Researcher: The target is the immunity protein Imm1, or possibly one domain of it. Its site consists mostly of strands and loops, mixing acidic side chains with hydrophobic patches.

The target sequence is: MLKGAEAVFAKEHSGSPLLLASREAVDRMIDALMGGHPHGEMAKLTSLDRETLPSGEPDHEFLVGVDPDGKVGIVCFADAEASFVPKGVAVREEVTYMLLTYPRDFLESPEIPIDLVRRATKEFVHSGGLRPTCIEWQEEPY

The starting minibinder, 74 residues long, is: RWPVSRDDLRFAAAVAVEFAFQNGSKVLDVQAVWDEDGDLYFEASLMYPDGDLAVLSIARLDPDNAKLGLRFLN

This is the structural model for those sequences.
Amino acid sequence: MLKGAEAVFAKEHSGSPLLLASREAVDRMIDALMGGHPHGEMAKLTSLDRETLPSGEPDHEFLVGVDPDGKVGIVCFADAEASFVPKGVAVREEVTYMLLTYPRDFLESPEIPIDLVRRATKEFVHSGGLRPTCIEWQEEPY
Amino acid sequence: RWPVSRDDLRFAAAVAVEFAFQNGSKVLDVQAVWDEDGDLYFEASLMYPDGDLAVLSIARLDPDNAKLGLRFLN
Repeated sequence: MLKGAEAVFAKEHSGSPLLLASREAVDRMIDALMGGHPHGEMAKLTSLDRETLPSGEPDHEFLVGVDPDGKVGIVCFADAEASFVPKGVAVREEVTYMLLTYPRDFLESPEIPIDLVRRATKEFVHSGGLRPTCIEWQEEPY
Repeated sequence: RWPVSRDDLRFAAAVAVEFAFQNGSKVLDVQAVWDEDGDLYFEASLMYPDGDLAVLSIARLDPDNAKLGLRFLN
């Protein structure tokens, strides 16, 4: 049985991250972000089903961002080798999403429809932290 | 905008993790940033136990050294 993922998107999540162990929990997290969360538009997720690095740090991260007005968002999967964003279809070439109070920048039109953000996030959690297959990815152009 | 090597990112991430460990915070994310002159550096967002955020600026000087700056957000 998979353990799920932890999410941080508010100051109160420091030391007490939100547990995502069901599809309903993922939808509630995304609904909270869509509602204009005071600390930002983006959550950082880490899967509990992946082994940590020797340092104790996660070997990956999954960022989930939303823009309710545009009905779009972003996902970003990173591991030790590379960072990936979607080959999106939105018109905005460069965008910034607030991760808590920090502006996180993204390039090369990476935004996707919100329903695909939900599907990808559920797949990340359900797969035990693998890069979602429902997304056509491009490597982040550092 | 200049290409970012994986070595530069790994260096910045390692610096950020070590700094966070010694200062009682956790790294949320690391991103490449270009300054007004087009020079590459990295910013690591750090979350402290009380929920405060800081940004660690990491500018690589040579293969083994970086100039660091710390600022608290808000």

Modeller: All the structures and binding outcomes here are computational estimates, and none has been measured. The binder's strands lie against target L100, Y102 and R104, while its helix meets target E57, E81 and E139. Each candidate is compared with the best design so far, the reference.

Researcher: Binder W2, in a loop, has no stable contact with the target. What does W2E do to affinity?

Modeller: It sharply reduces predicted affinity, so the starting design remains the reference. No reliable bound arrangement emerges, and the contacts don't explain why. One possibility is that a negative charge here sits poorly near an acidic surface.

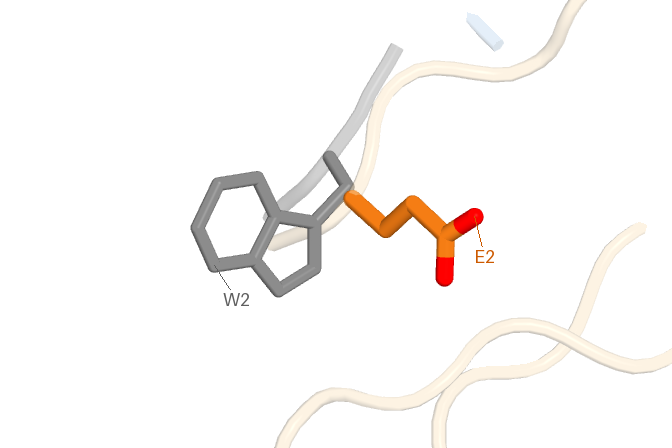
W2E is overlaid on the reference pose, old side chain gray and new orange, with no target residue near enough to appear in blue. Dashes in these pictures mark polar contacts in a single prediction; the discussion ignores those that don't recur across predictions.

Researcher: Binder Q22 in the helix makes no lasting contact, and V33 in the first strand grazes target Y102. Is Q22E+V33K harmful or helpful to the complex?

Modeller: Neither; it is predicted to be roughly neutral and is not kept. K33 forms a salt bridge with target D105, E22 finds no partner, and binder L73 leaves target T101. The new ion pair may barely repay the cost of shedding water.

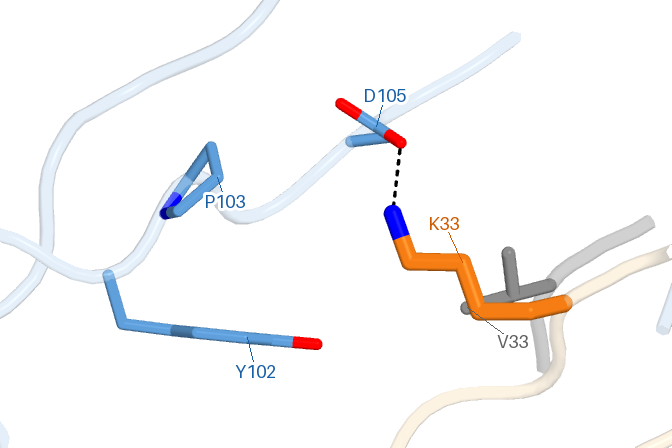
V33K is shown with target Y102, P103 and D105.

Researcher: Binder L28, in the first strand, rests against target K44 and hydrogen-bonds to it through the backbone. Does L28V leave binding intact?

Modeller: No, it severely impairs predicted binding, and leucine stays. This candidate cannot be placed on the target with confidence. Valine is shorter and branches next to the backbone, so it may lack the reach this position needs.

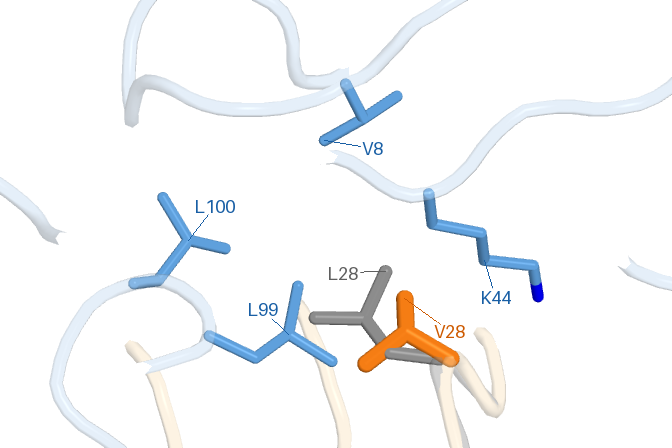
L28V is overlaid on the reference pose beside target V8, K44, L99 and L100.

Researcher: Binder S45, in the second strand, lies against target Y102. What does S45L do to affinity?

Modeller: It raises predicted affinity greatly, making this the new reference. L45 touches both L99 and Y102 on the target, probably filling a hydrophobic space that small, polar serine leaves open. Binder A32 also gains contact with target Y142 and binder L53 with target K11, while binder L73 loses target T101.

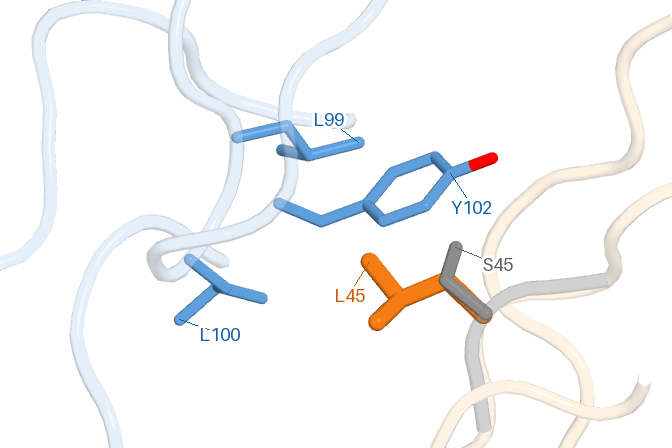
S45L is shown with target L99, L100 and Y102.

Researcher: Binder A59, in the third strand, has no regular target partner. Is A59E harmful or helpful?

Modeller: Neither, in the prediction, so the reference stands. Glutamate doesn't engage the target either, which probably explains the indifference.

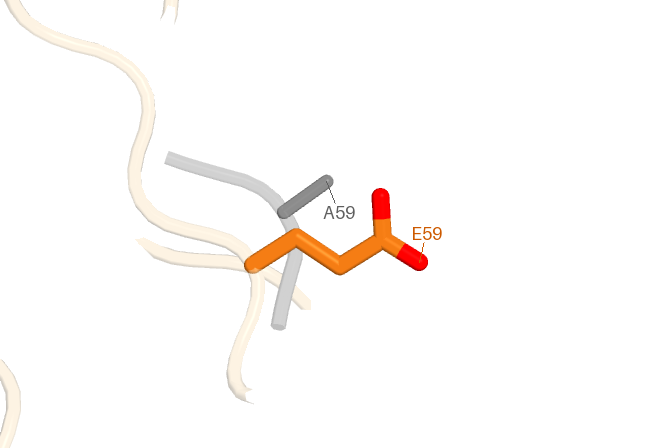
A59E is shown with no target residue close enough to draw.

Researcher: Binder L9, in the helix, touches target Y142 in the starting design but has no persistent contact in the reference. Does L9R leave binding intact?

Modeller: Yes, and it improves predicted binding, so it is carried forward. R9 hydrogen-bonds to the backbone of target D79 and leans on target A82. Arginine's length and hydrogen-bonding tip seem to suit this acidic loop.

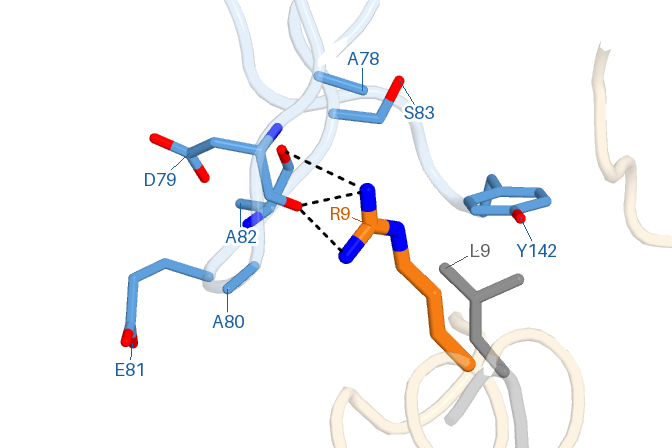
L9R is shown with target A78 through S83 and Y142.

Researcher: Binder P49, in a loop, makes a backbone hydrogen bond to target S14. What does P49Q do to affinity?

Modeller: It leaves computed affinity about the same, and proline stays. Q49 keeps that bond, which plausibly depends little on the side chain. A backbone bond between binder V4 and target P141 disappears at no evident cost.

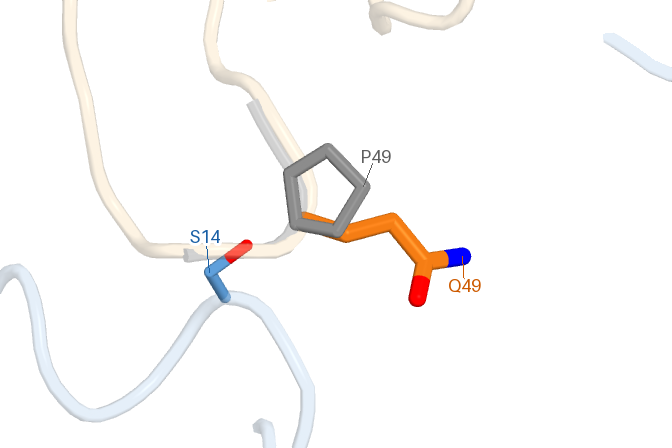
P49Q is shown with target S14.

Researcher: Binder L28 still has its packing and backbone bond with target K44. Is L28E harmful or helpful?

Modeller: It is modelled as roughly neutral and is not adopted. E28 forms a salt bridge with target K44 and touches target L100. Among other shifts, binder R71 replaces Q31 in hydrogen-bonding to target Y102, and binder V27 loses its bond to target K44. Given the valine result, reach may matter more here than hydrophobicity.

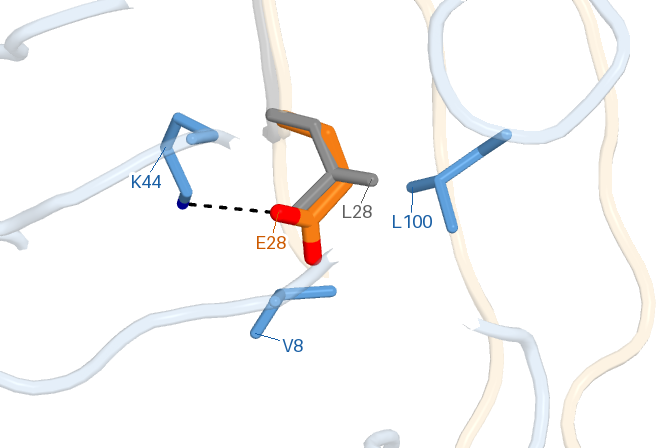
L28E is shown with target V8, K44 and L100.

Researcher: Binder R10, in the helix, only brushes target A80 and E81, while binder L45 sits against target L99 and Y102. Does R10K+L45V leave binding intact?

Modeller: No, predicted binding is far weaker, and neither change is kept. K10 gains a salt bridge with target E81, but V45 retains only target Y102, and binder L53 and N74 lose target K11. Shortening residue 45 is the likelier cause, since serine also misses target L99, though the changes aren't tested separately.

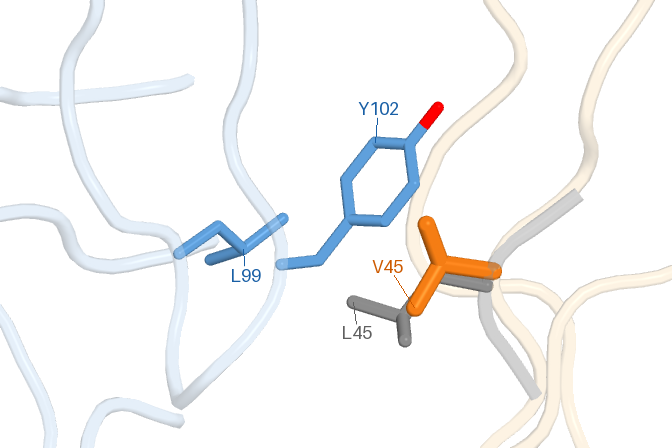
L45V is shown with target L99 and Y102.

Researcher: Binder R10 skims target A80 and E81, and binder R71, in the fourth strand, just reaches target Y102. What does R10W+R71W do to affinity?

Modeller: It reduces predicted affinity, so both arginines stay. W10 merely grazes target A80 and W71 has no stable partner, although binder R9 gains a bond to the backbone of target E81. Losing positive charge near an acidic target may hurt, but neither change can be blamed alone.

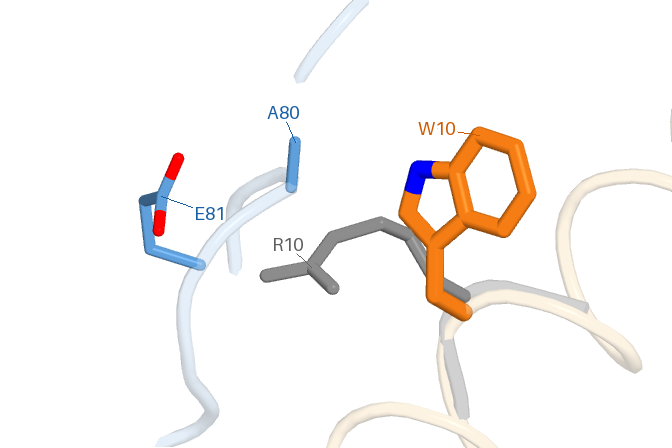
R10W is shown with target A80 and E81.

Researcher: Binder A13, in the helix, makes no sustained contact. Is A13R harmful or helpful to the complex?

Modeller: Helpful, by the prediction, and it becomes the reference. R13 forms a salt bridge with target E61 and lies against target D79, apparently spanning a gap that alanine cannot. Further along the helix, V17 meets target L53 and F21 meets target S55, while binder V27 and L28 lose their backbone bonds to target K44.

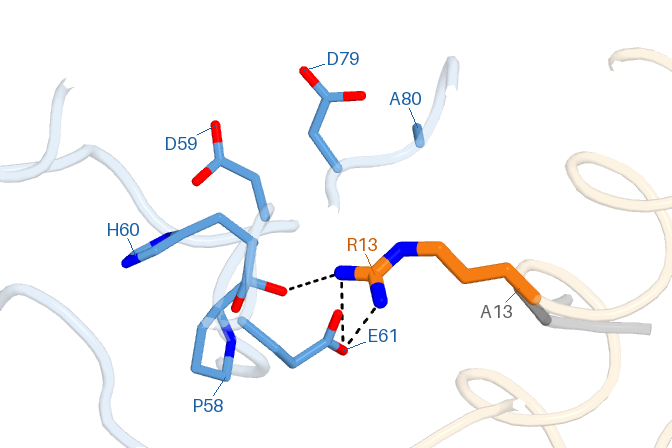
A13R is shown with target P58 through E61, D79 and A80.

Researcher: Binder W2 now lightly touches target Y142, and binder W34, in the first strand, packs against it. Does W2Q+W34R leave binding intact?

Modeller: Yes, and modelled binding improves, so both changes enter the reference. Q2 makes a backbone-to-backbone hydrogen bond with target Y142, while R34 keeps the packing and bonds to that tyrosine's backbone. Binder P3 also settles against target E139. Together the changes may secure this end of the target, but this candidate cannot divide the credit.

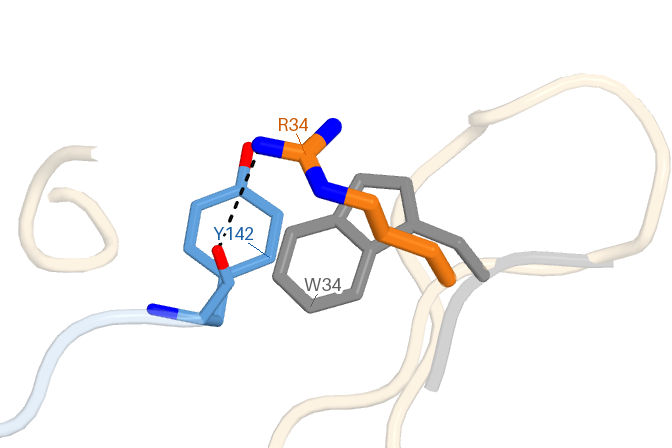
W34R is shown with target Y142.

Researcher: Binder R6, in the helix, touches target E81 and forms a salt bridge with target E139. Binder R71 now hydrogen-bonds to target Y102. What does R6L+R71K do to affinity?

Modeller: It lowers expected affinity, and the reference holds. L6 rests on target A82 with no salt bridge, and K71 loses hold of the target. Binder R13 also gives up target P58 and D59 while regaining D79. Lost polar contacts at either changed position could be responsible.

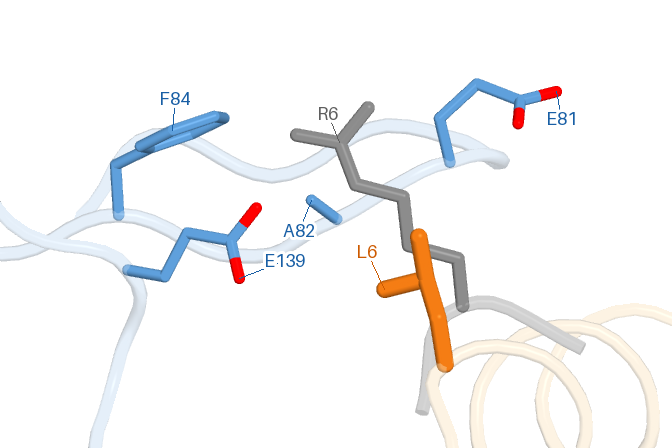
R6L is shown with target E81, A82, F84 and E139.

Researcher: Binder R34 lies against target Y142 and bonds to its backbone. Is R34F harmful or helpful?

Modeller: Harmful to predicted binding, so arginine stays. F34 still touches target Y142, but its ring cannot donate that hydrogen bond. Binder Q2 loses its bond there too, and binder R1 loses target E94 and L107. Packing alone seems insufficient to replace arginine.

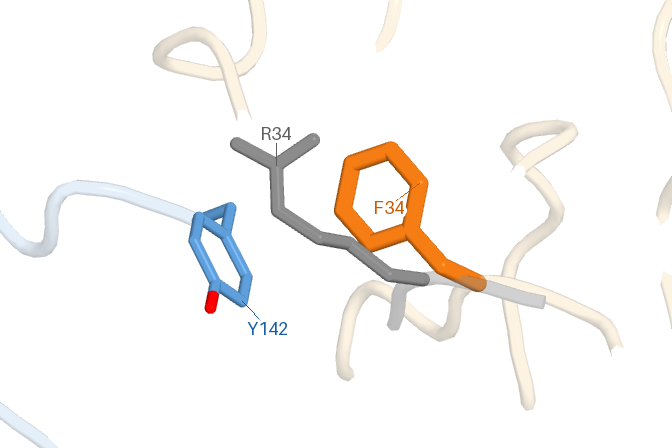
R34F is shown with target Y142.

Researcher: Does R34Y, replacing the same arginine against target Y142, leave binding intact?

Modeller: No, it impairs computed binding and is also set aside. Y34 keeps the packing without the hydrogen bond, despite its hydroxyl, and the same binder R1 and Q2 contacts vanish. This suggests that arginine's charge or flexible reach matters in its own right.

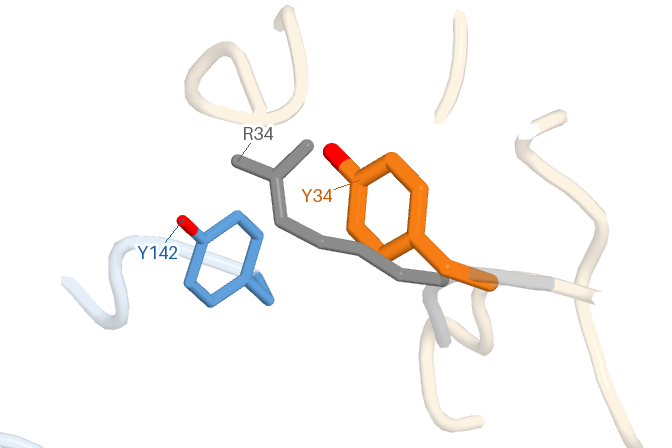
R34Y is shown with target Y142.

Researcher: Binder L28 now nestles against target K44 and L100. What does L28F do to affinity?

Modeller: It leaves predicted affinity essentially alone, so leucine remains. F28 keeps both partners and adds target V8, while binder D29 slips off target L99. The position appears to accept a larger side chain without rewarding it.

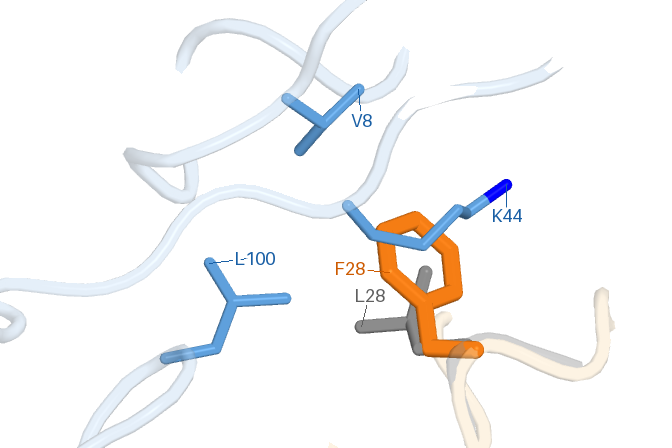
L28F is shown with target V8, K44 and L100.

Researcher: Which design is best overall?

Modeller: The one carrying W2Q+L9R+A13R+W34R+S45L. It is predicted to bind far better than the start, with a confidently modelled interface.

Its sequence is: RQPVSRDDRRFARAVAVEFAFQNGSKVLDVQAVRDEDGDLYFEALLMYPDGDLAVLSIARLDPDNAKLGLRFLN

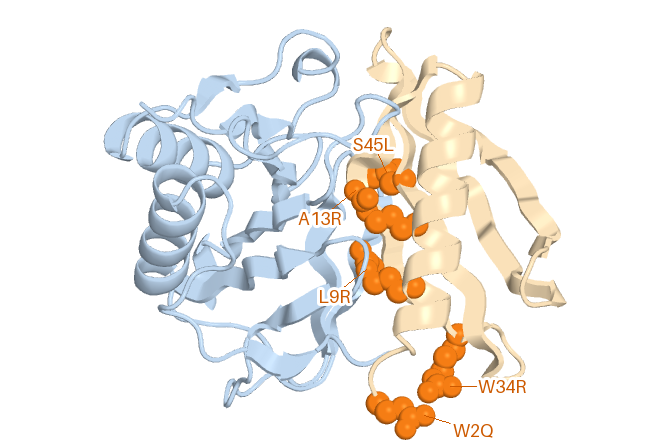
The whole complex shows the target in pale blue and the binder in pale orange, with side chains that differ from the start as orange spheres.

Researcher: What does this target want from a binder?

Modeller: The predictions favor hydrophobic packing from the strands alongside arginines on the helix. Binder position 45 wants a side chain like leucine, long enough to touch both target L99 and Y102. Arginines at binder 9 and 13 reach the acidic region around target D79 and E61. At binder 34, arginine beats phenylalanine and tyrosine, probably because it both packs against target Y142 and bonds to its backbone, as the backbone of binder Q2 also does.

The predictions also favor keeping binder R6, R10 and R71, though that evidence comes only from paired changes. They argue against glutamate at binder 2, short side chains at 45, and valine at 28, where leucine, glutamate and phenylalanine all serve. A new salt bridge does not guarantee better predicted binding, as the candidates with binder K33 and E28 show.